The target was an ASCH domain-containing protein from Moraxellaceae.

Target sequence: MSYWHWYYQAKKTATCTALAWHLEDPLPPVGSLQIITDSHQQPACIIQNTAQFIIRYCDVDADLARQEGEGDLSLDYWQIGHKDFFGRQHCFDPEMWLIFEKFKVIKVL

Starting nanobody, numbered sequentially along the chain: QVQLVESGGGLVQTGDSLRLSCAASGRIDSKYLMGWFRQAPGKERELVAAILWSGGLTYYADFAKGRFTISRDNAKNMLYLRMSSLKPEDTAVYYCAAGSVSRSSSDPDDYEYWGQGTQVTVSS

Co-folded model of the target and the binder:
């Protein structure tokens, strides 16, 4: 599901994925710019990567969960959703490594 | 086959800084996670910090954040841990370890390669 309007409203300032899935694809470096498109593939905003790091699923706190901008922004919502998602991929482990990328909107298009 | 050898441990005072080094022999896979574990007397071995060998993404345990810095030098096959503002609670044997990202965790049994450890003792 695309949450491009969450970028525009600055509610989503981080995103995560499984580290094991990203090992074959390099991340855009910190400081790089990306265009976020809406559901019709029209440019909506430009974001700039401000931080990249790895963290275990079990170490994600309420502040990081809120930054990912999903649901009611709570840690519980984040934990349930990601456990279900990774469980369906048959790879969930509470100590699994995630990549987090933080960003800020620098321009609304 | 990778062999890991730690160095740089010793006796220091509260508030001091210390840099641990880990020399790797052999080729480290670009998709390996390199890490420092520590084990205090009577406690389980715990992950301190980790770094992705190829991309340099890092992890820090809560007790290490703001005080410890993990780094690597791929050209020299070296892993480092700079520890500052040391406390008596940091007293432990520190181990260098490496494991595949898909299998690594906080569980030491998931790591393939280990050094022998270097003792760090922080006096009050």
């Amino acid at each position: 599901m695309s949450y491009w309007h969450w970028y525009y409203q600055a509610k989503k300032t981080a995103t995560c994925t499984a580290l094991a899935w990203h090992l074959e694809d390099p991340l855009p470096p910190v400081g790089s710019l990306q265009i976020i498109t809406d559901s019709h593939q029209q440019p909506a905003c430009i974001i700039q990567n401000t931080a990249q790091f790895i963290i275990r699923y079990c170490d994600v706190d309420a502040d990081l969960a809120r930054q990912e901008g999903e649901g009611d922004l709570s840690l519980d919502y984040w934990q349930i959703g990601h456990k279900d998602f990774f469980g369906r991929q048959h790879c969930f482990d509470p100590e699994m490594w995630l990549i987090f990328e933080k960003f800020k909107v620098i321009k609304v298009l | 086959q990778v062999q890991l050898v730690e160095s740089g441990g010793g006796l220091v005072q509260t508030g001091d800084s210390l840099r641990l080094s880990c020399a790797a022999s052999g080729r480290i896979d670009s998709k390996y996670l390199m890490g420092w574990f520590r084990q205090a007397p009577g406690k389980e071995r715990e992950l301190v910090a980790a770094i992705l060998w190829s991309g340099g993404l890092t992890y820090y345990a809560d007790f290490a954040k703001g005080r410890f810095t993990i780094s690597r030098d791929n050209a020299k096959n070296m892993l480092y841990l700079r520890m500052s503002s040391l406390k008596p609670e940091d007293t432990a044997v520190y181990y260098c370890a490496a494991g595949s990202v898909s299998r690594s965790s906080s569980d030491p049994d998931d790591y393939e390669y280990w050094g022998q450890g270097t003792q760090v003792t922080v006096s009050s």

No binder described here was made or tested; all structures and binding effects are computed predictions.

The first step changed Leu52 to Gly and Leu57 to Arg in CDR2, and Val101 to Ile and Ser102 to Glu in CDR3. Leu52 had grazed target Leu19 and Leu23, Val101 had packed against both, and Ser102 had no steady partner. Leu57 had rested on target Leu27, Gln52, Ile54 and Ile99. The variant was predicted to bind worse than the starting design, which remained the working design. It could not be placed reliably. A charge in the largely hydrophobic site of Leu57 may have contributed, although no mutation was isolated.

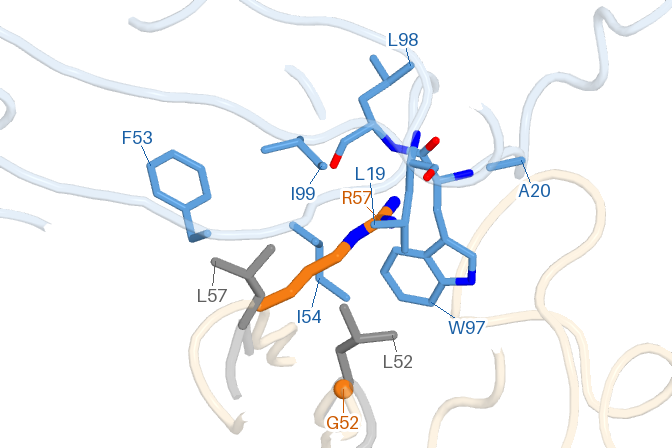
Leu57 to Arg and Leu52 to Gly overlaid on the earlier pose, with old side chains gray, new ones orange and target residues, including Leu19, Ile54 and Ile99, blue. Here and below, any dashes link polar atoms that lie close in one sampled model; only those that persist from model to model count as bonds in the text.

The next step changed Ser106 to Thr and Pro108 to Phe in CDR3. Ser106 had hydrogen-bonded to target Arg56, while Pro108 had no consistent contact. Tighter binding was predicted, and both mutations entered the working design. The pose shifted, leaving Thr106 brushing target Asp93 and Phe108 against target Met96. Binder Lys31 also reached target Glu24, and binder Val101 reached target Ala20. Aromatic packing on methionine is a plausible explanation, but the two mutations were not separated.

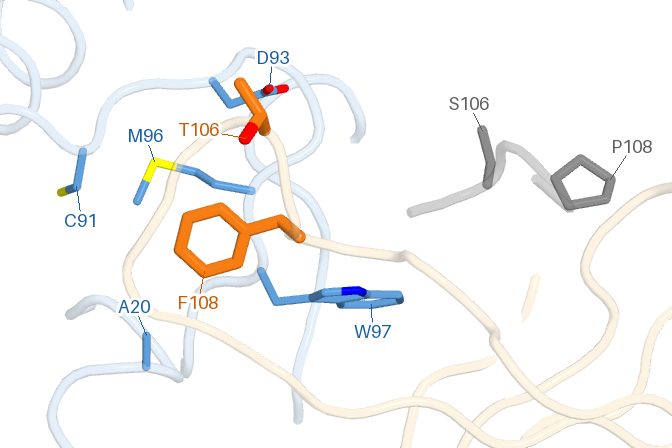
Ser106 to Thr and Pro108 to Phe near target Asp93 and Met96, with the old binder overlaid on the new pose.

Asp110 in CDR3, which had no regular partner on the target, was then changed to Lys. Modelled target engagement improved, and the mutation was kept. Lys110 made no steady contact either, but binder Tyr59 now met target Asp59, and binder Arg103 hydrogen-bonded to the backbone of target Ala20. The effect was presumably indirect, through loop shape or a better charge match with the target's acidic residues.

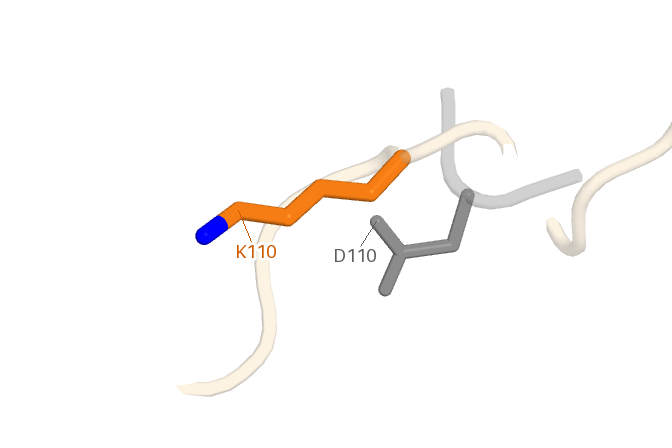
Asp110 to Lys, with no target residue close enough to draw.

Leu57 to Pro altered the CDR2 side chain lying on target Gln52, Ile54 and Ile99. For predicted binding, this was very harmful, and it was discarded. No dependable pose emerged. Proline probably both removed hydrophobic packing and distorted the backbone beside binder Thr58, which formed a main-chain hydrogen bond with target Ile54.

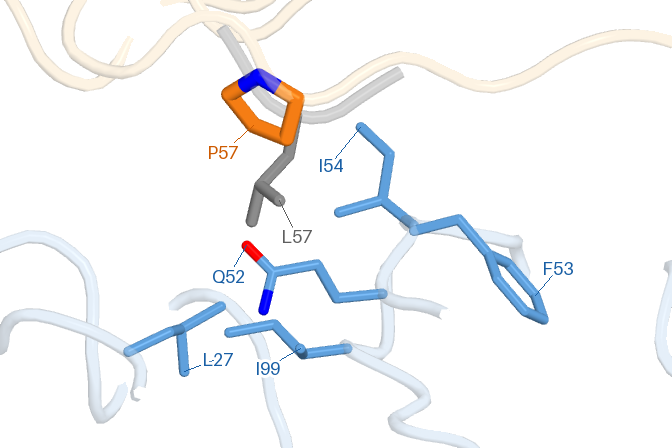
Leu57 to Pro overlaid on the earlier pose, near target Gln52, Ile54 and Ile99.

Another step combined Leu57 to Ser, Thr58 to Ile, Arg103 to Gly and Phe108 to Asp. Besides the CDR2 contacts just described, this involved Arg103, which lay against target Ala20 and Trp21 and bonded to the Ala20 backbone, and Phe108, by then resting on target Asp93. Predicted affinity went down, and the set was dropped. Ile58 preserved the main-chain bond, but Ser57 only skimmed the leucine's former partners, and Gly103 and Asp108 had no steady contacts. The combined loss of three large side chains was the likely cause.

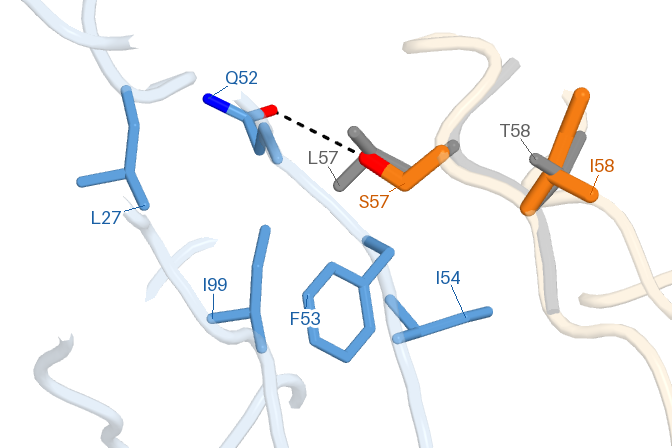
Leu57 to Ser and Thr58 to Ile near target Gln52, Ile54 and Ile99.

Asp109 to Asn neutralized a CDR3 residue that had not consistently touched the target. The modelled interaction was essentially unaffected, so Asp109 stayed. Asn109 hydrogen-bonded to the backbone of target Glu95 and Trp97 and packed against both and Met96. These new contacts brought no evident gain, perhaps because they merely replaced interactions with water.

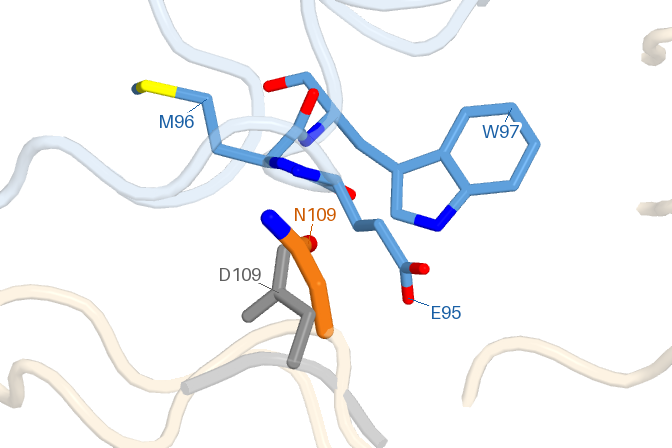
Asp109 to Asn beside target Glu95, Met96 and Trp97.

The following step changed Ala50 to Gly and Leu57 to Met in CDR2, and Ser105 to Leu and Tyr111 to His in CDR3. Ala50 had packed against target Trp97, which Tyr111 touched lightly. Ser105 had met target Cys91, and Leu57 had occupied its site by target Ile54. This binder was predicted to hold the target far worse than the working design and was set aside. Its placement was uncertain. Reduced nonpolar cover for Trp97 may have mattered, but any of the mutations could have contributed.

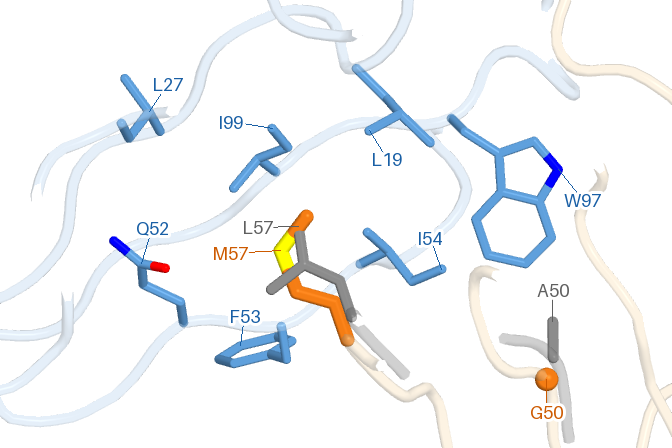
Leu57 to Met and Ala50 to Gly near target Ile54, Trp97 and Ile99.

Val101 to Trp enlarged a CDR3 residue seated against target Leu19, Ala20 and Leu23. The variant was expected to bind less tightly and was not retained. Trp101 lay on target Trp97 instead, and binder Arg103 lost its bond to the Ala20 backbone. The indole was apparently too large for the site that valine had filled beside the target's helix.

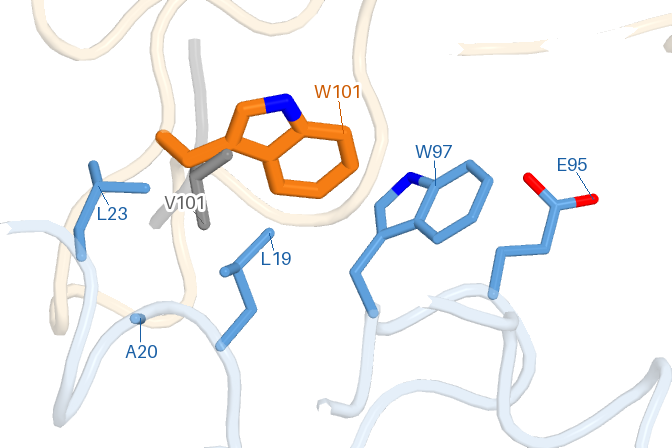
Val101 to Trp with target Leu19, Ala20, Leu23 and Trp97.

Leu33 in CDR1, which packed against target Trp97, was changed to Tyr. Computed engagement was reduced, so leucine remained. Tyr33 still contacted Trp97, and framework Leu47 reached target Arg56. However, binder Lys31 lost target Leu23 and its salt bridge with Glu24, and binder Arg103 no longer packed on target Ala20. The bulkier ring probably pushed the binder away from that region.

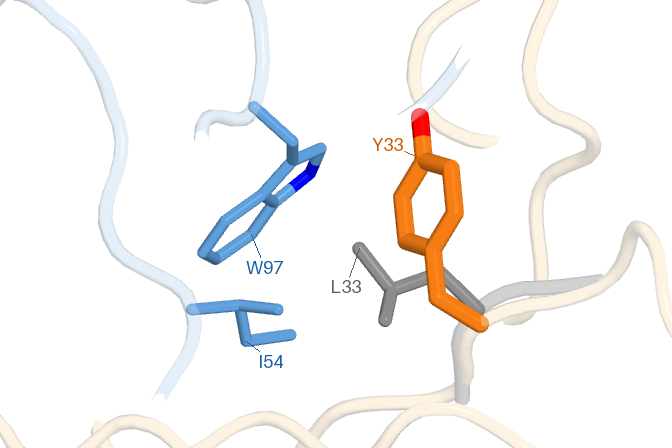
Leu33 to Tyr near target Ile54 and Trp97.

Thr58 to Trp and Tyr59 to Phe were then introduced together in CDR2. Thr58 had supplied the main-chain bond to target Ile54, and Tyr59 had covered target Ile54, Ile55, Asp59 and Trp97. The pair was predicted to harm binding and was rejected. Both positions kept their contacts, while binder Leu47 gained target Arg56 and binder Leu57 gained target Phe53. The contacts therefore did not explain the decline.

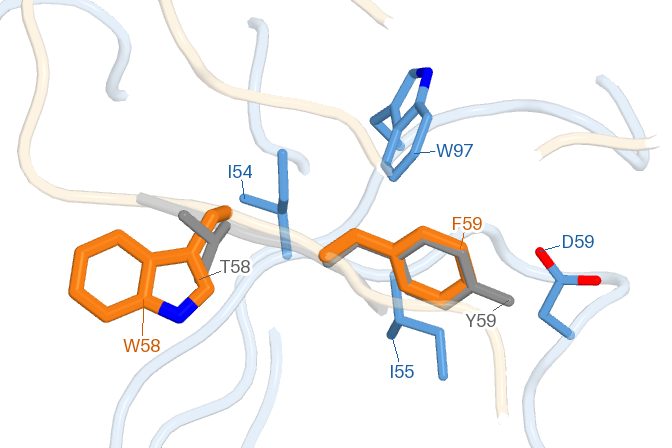
Tyr59 to Phe and Thr58 to Trp with target Ile54, Ile55, Asp59 and Trp97.

A further step combined Thr58 to Ile, Tyr59 to Asp, Arg103 to Lys and Tyr111 to Asp. The original residues had held the target's Ile54 backbone, Ile54–Trp97 surface, Ala20–Trp21 segment and, lightly, Trp97, respectively. Predicted affinity fell sharply, and none was adopted. No reliable complex was obtained. Replacing two aromatic rings with carboxylates near target Trp97 and Asp59 was plausibly unfavorable, though individual effects were unresolved.

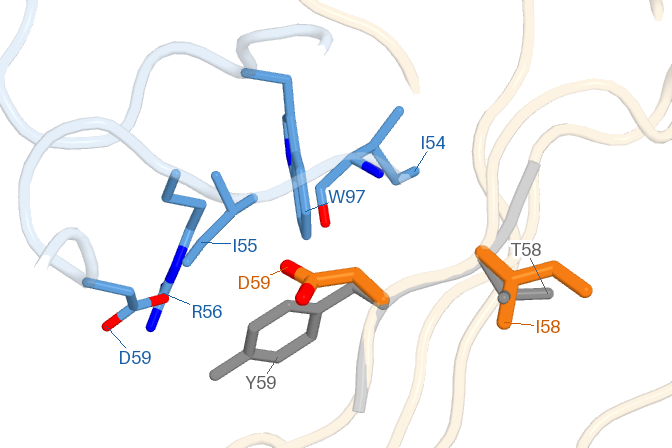
Tyr59 to Asp and Thr58 to Ile overlaid on the earlier pose, near target Ile54, Asp59 and Trp97.

Phe108 to Pro restored the starting residue at the CDR3 position touching target Asp93. The modelled interaction suffered greatly, and phenylalanine was retained. Pro108 had no steady partner, and the pose moved. Binder Thr106 bonded to target Arg56, but binder Ala50 lost target Trp97, and binder Tyr59 lost target Ile55 and Asp59. This suggested that Phe108 helped orient the whole binder, and that Thr106 alone could not account for the earlier gain.

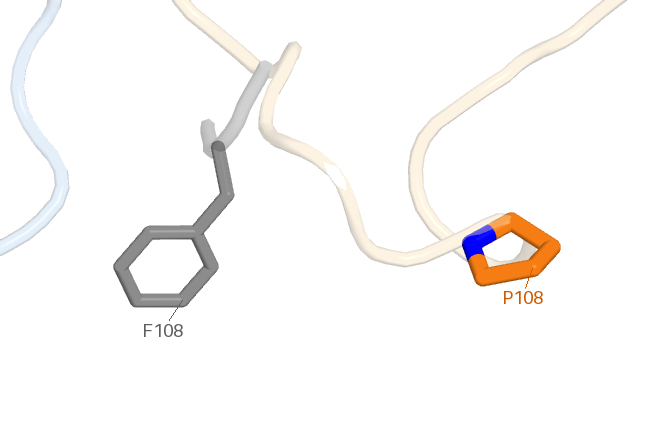
Phe108 to Pro, with the old binder overlaid on the new pose and no target residue within drawing range.

Leu52 to Ser shortened a CDR2 side chain in light contact with target Leu19, Leu23 and Ile54. The variant was predicted to bind about as well as the working design, which was left unchanged. Ser52 grazed only Ile54. Binder Ser30 gained a hydrogen bond to target Glu24, while binder Lys31 lost target Leu23 and Glu24, and binder Tyr59 lost target Asp59. Leucine seemingly contributed little here.

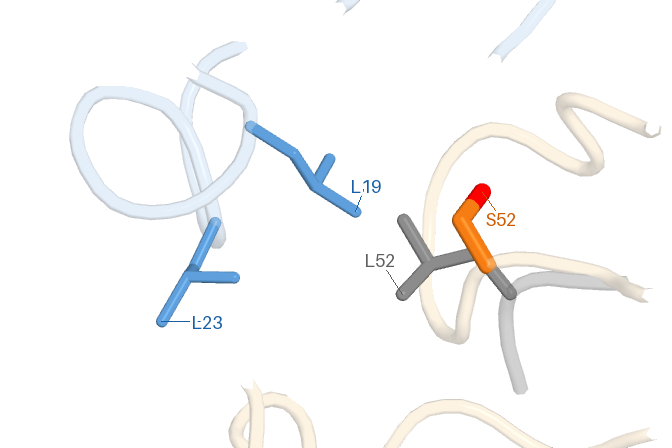
Leu52 to Ser near target Leu19 and Leu23.

Ser105 in CDR3, lying against target Cys91, was next changed to Arg. Binding was expected to be about as tight as before, and the mutation was not carried forward. Arg105 found no lasting partner, and binder Phe108 left target Asp93. The arginine probably extended into solvent, where its size and charge mattered little.

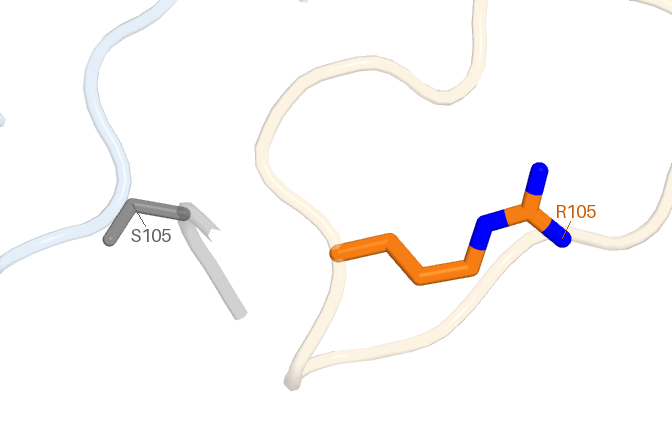
Ser105 to Arg, with the old binder overlaid on the new pose and no target residue near enough to show.

Ser104 to Ala removed a hydroxyl from a CDR3 residue that had just reached target His90. Modelled engagement decreased, so serine was kept. Ala104 had no steady contact, and binder Ala50, Tyr59 and Phe108 lost target Trp97, Asp59 and Asp93, respectively. Such scattered losses suggested that the hydroxyl supported the loop's conformation.

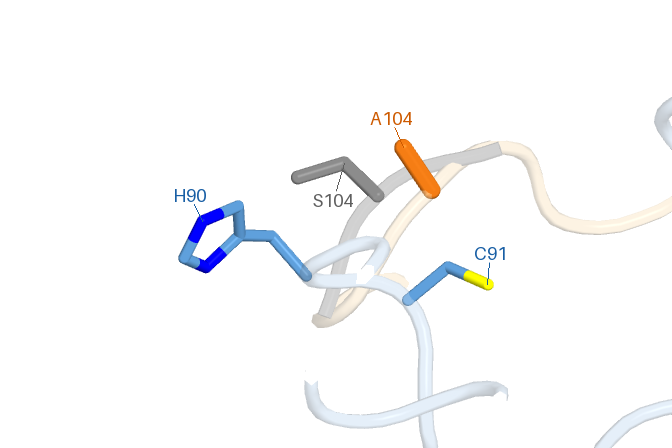
Ser104 to Ala near target His90 and Cys91.

Ser104 to Ala was then paired with Leu33 to Phe, affecting the light contact with target His90 and the packing on target Trp97. The combination was very harmful to predicted binding and was discarded. The binder could not be positioned with confidence. Because the decline exceeded that for Ala104 alone, the ring at position 33 probably added a penalty, consistent with the tyrosine result.

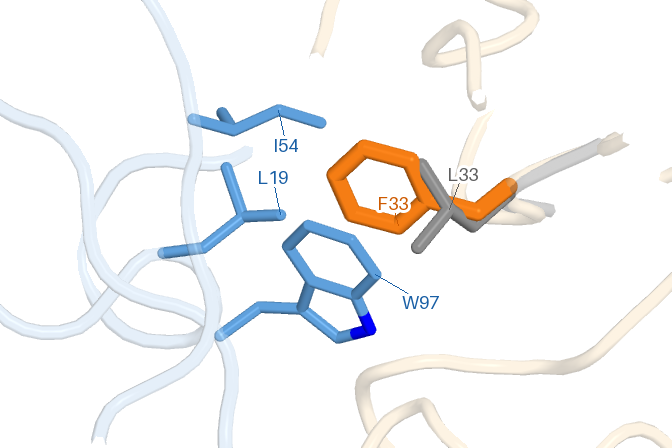
Leu33 to Phe overlaid on the earlier pose, near target Leu19, Ile54 and Trp97.

Tyr111 to Phe removed the hydroxyl from a CDR3 ring at the edge of target Trp97. Predicted affinity went up, and Phe111 joined the working design. It packed fully against Trp97, while binder Leu47 reached target Arg56 and binder Asp109 reached target Met96, although binder Lys31 lost its salt bridge with target Glu24. The less polar ring presumably settled more easily against the indole.

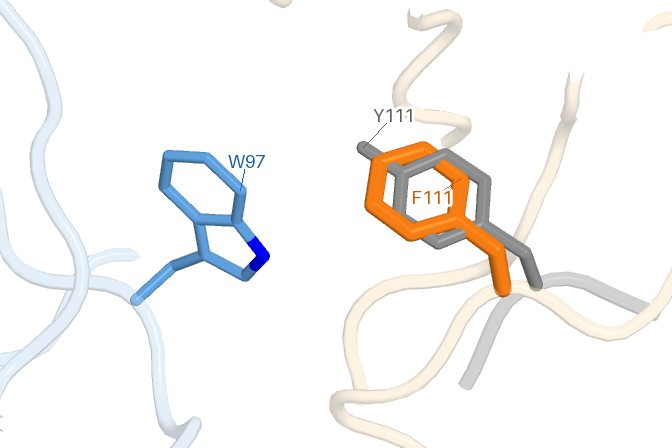
Tyr111 to Phe beside target Trp97.

The next step changed Lys31 to Arg in CDR1, with Gly99 to Asp, Ser100 to Arg and Asp109 to Gly in CDR3. Lys31 had rested on target Leu23 and Asp109 on target Met96; the others had no regular contacts. The computed interaction benefited, and all four were kept. Arg31 packed against target Leu23 and Glu24, formed a salt bridge with Glu24 and bonded to the Ala20 backbone. Asp99 and Arg100 had no steady partners, and Gly109 grazed target Glu95 and Trp97. Elsewhere, binder Ser30 and Tyr59 hydrogen-bonded to target Glu24 and Asp59, respectively, and binder Leu52 packed on target Ile54, while binder Val101 lost target Leu19. Arginine's ability to bond in several directions offered a possible explanation, but it was not tested alone.

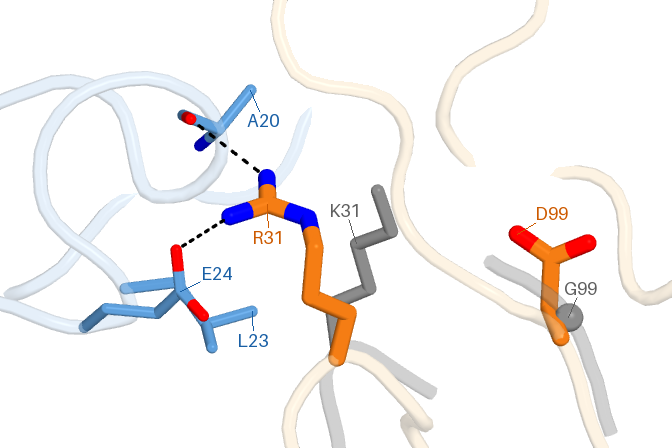
Lys31 to Arg and Gly99 to Asp with target Ala20, Leu23 and Glu24.

Leu33 to Arg, Ala50 to Asn, Tyr59 to Leu and Phe108 to Leu were then combined. The first three positions had all contacted target Trp97, with Tyr59 also covering target Ile54 and Ile55 and bonding to Asp59. Phe108 had packed against target Ala20, Cys91 and Met96. This variant was predicted to bind far worse and was dropped. It yielded no trustworthy pose, probably reflecting some combination of polar groups beside Trp97 and the loss of two aromatic rings.

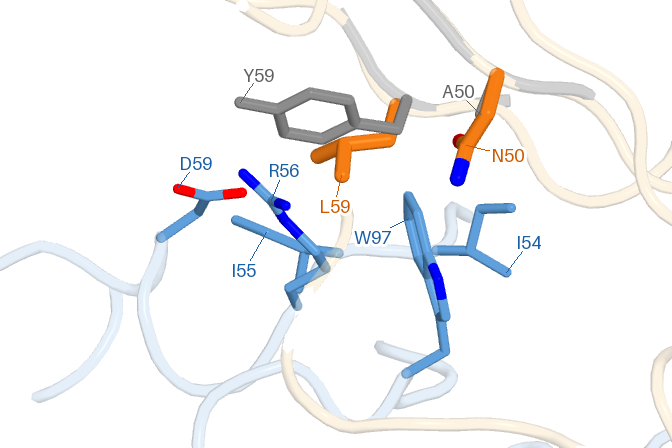
Tyr59 to Leu and Ala50 to Asn overlaid on the earlier pose, near target Ile54, Asp59 and Trp97.

The best design overall carried Arg31, Asp99, Arg100, Thr106, Phe108, Gly109, Lys110 and Phe111. It was predicted to bind far better than the starting nanobody, with a confidently modelled interface.

Final sequence: QVQLVESGGGLVQTGDSLRLSCAASGRIDSRYLMGWFRQAPGKERELVAAILWSGGLTYYADFAKGRFTISRDNAKNMLYLRMSSLKPEDTAVYYCAADRVSRSSTDFGKFEYWGQGTQVTVSS

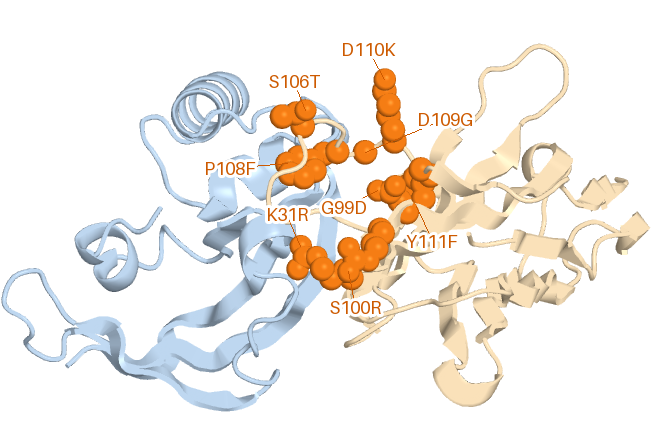
The final complex, with the target pale blue, the binder pale orange and side chains differing from the start as orange spheres.

The predictions favored a largely nonpolar surround for target Trp97, formed by binder Leu33, Leu47, Ala50, Tyr59 and Phe111. Along the strand containing target Ile54, they favored leucine at binder position 57, the main-chain bond from Thr58 and tyrosine at 59, which also bonded to target Asp59. Target Ala20 and Leu23 suited a compact hydrophobe at binder position 101, while target Glu24 was met by binder Arg31, Arg103 and Ser30. Phenylalanine at binder position 108, serine at 104 and lysine at 110 appeared to support the pose, and positions 52, 105 and 109 tolerated the single substitutions tried. The predictions disfavored aromatic bulk at binder positions 33 and 101, proline at 57 or 108, and combinations that placed charged or polar side chains against the target's hydrophobic surface.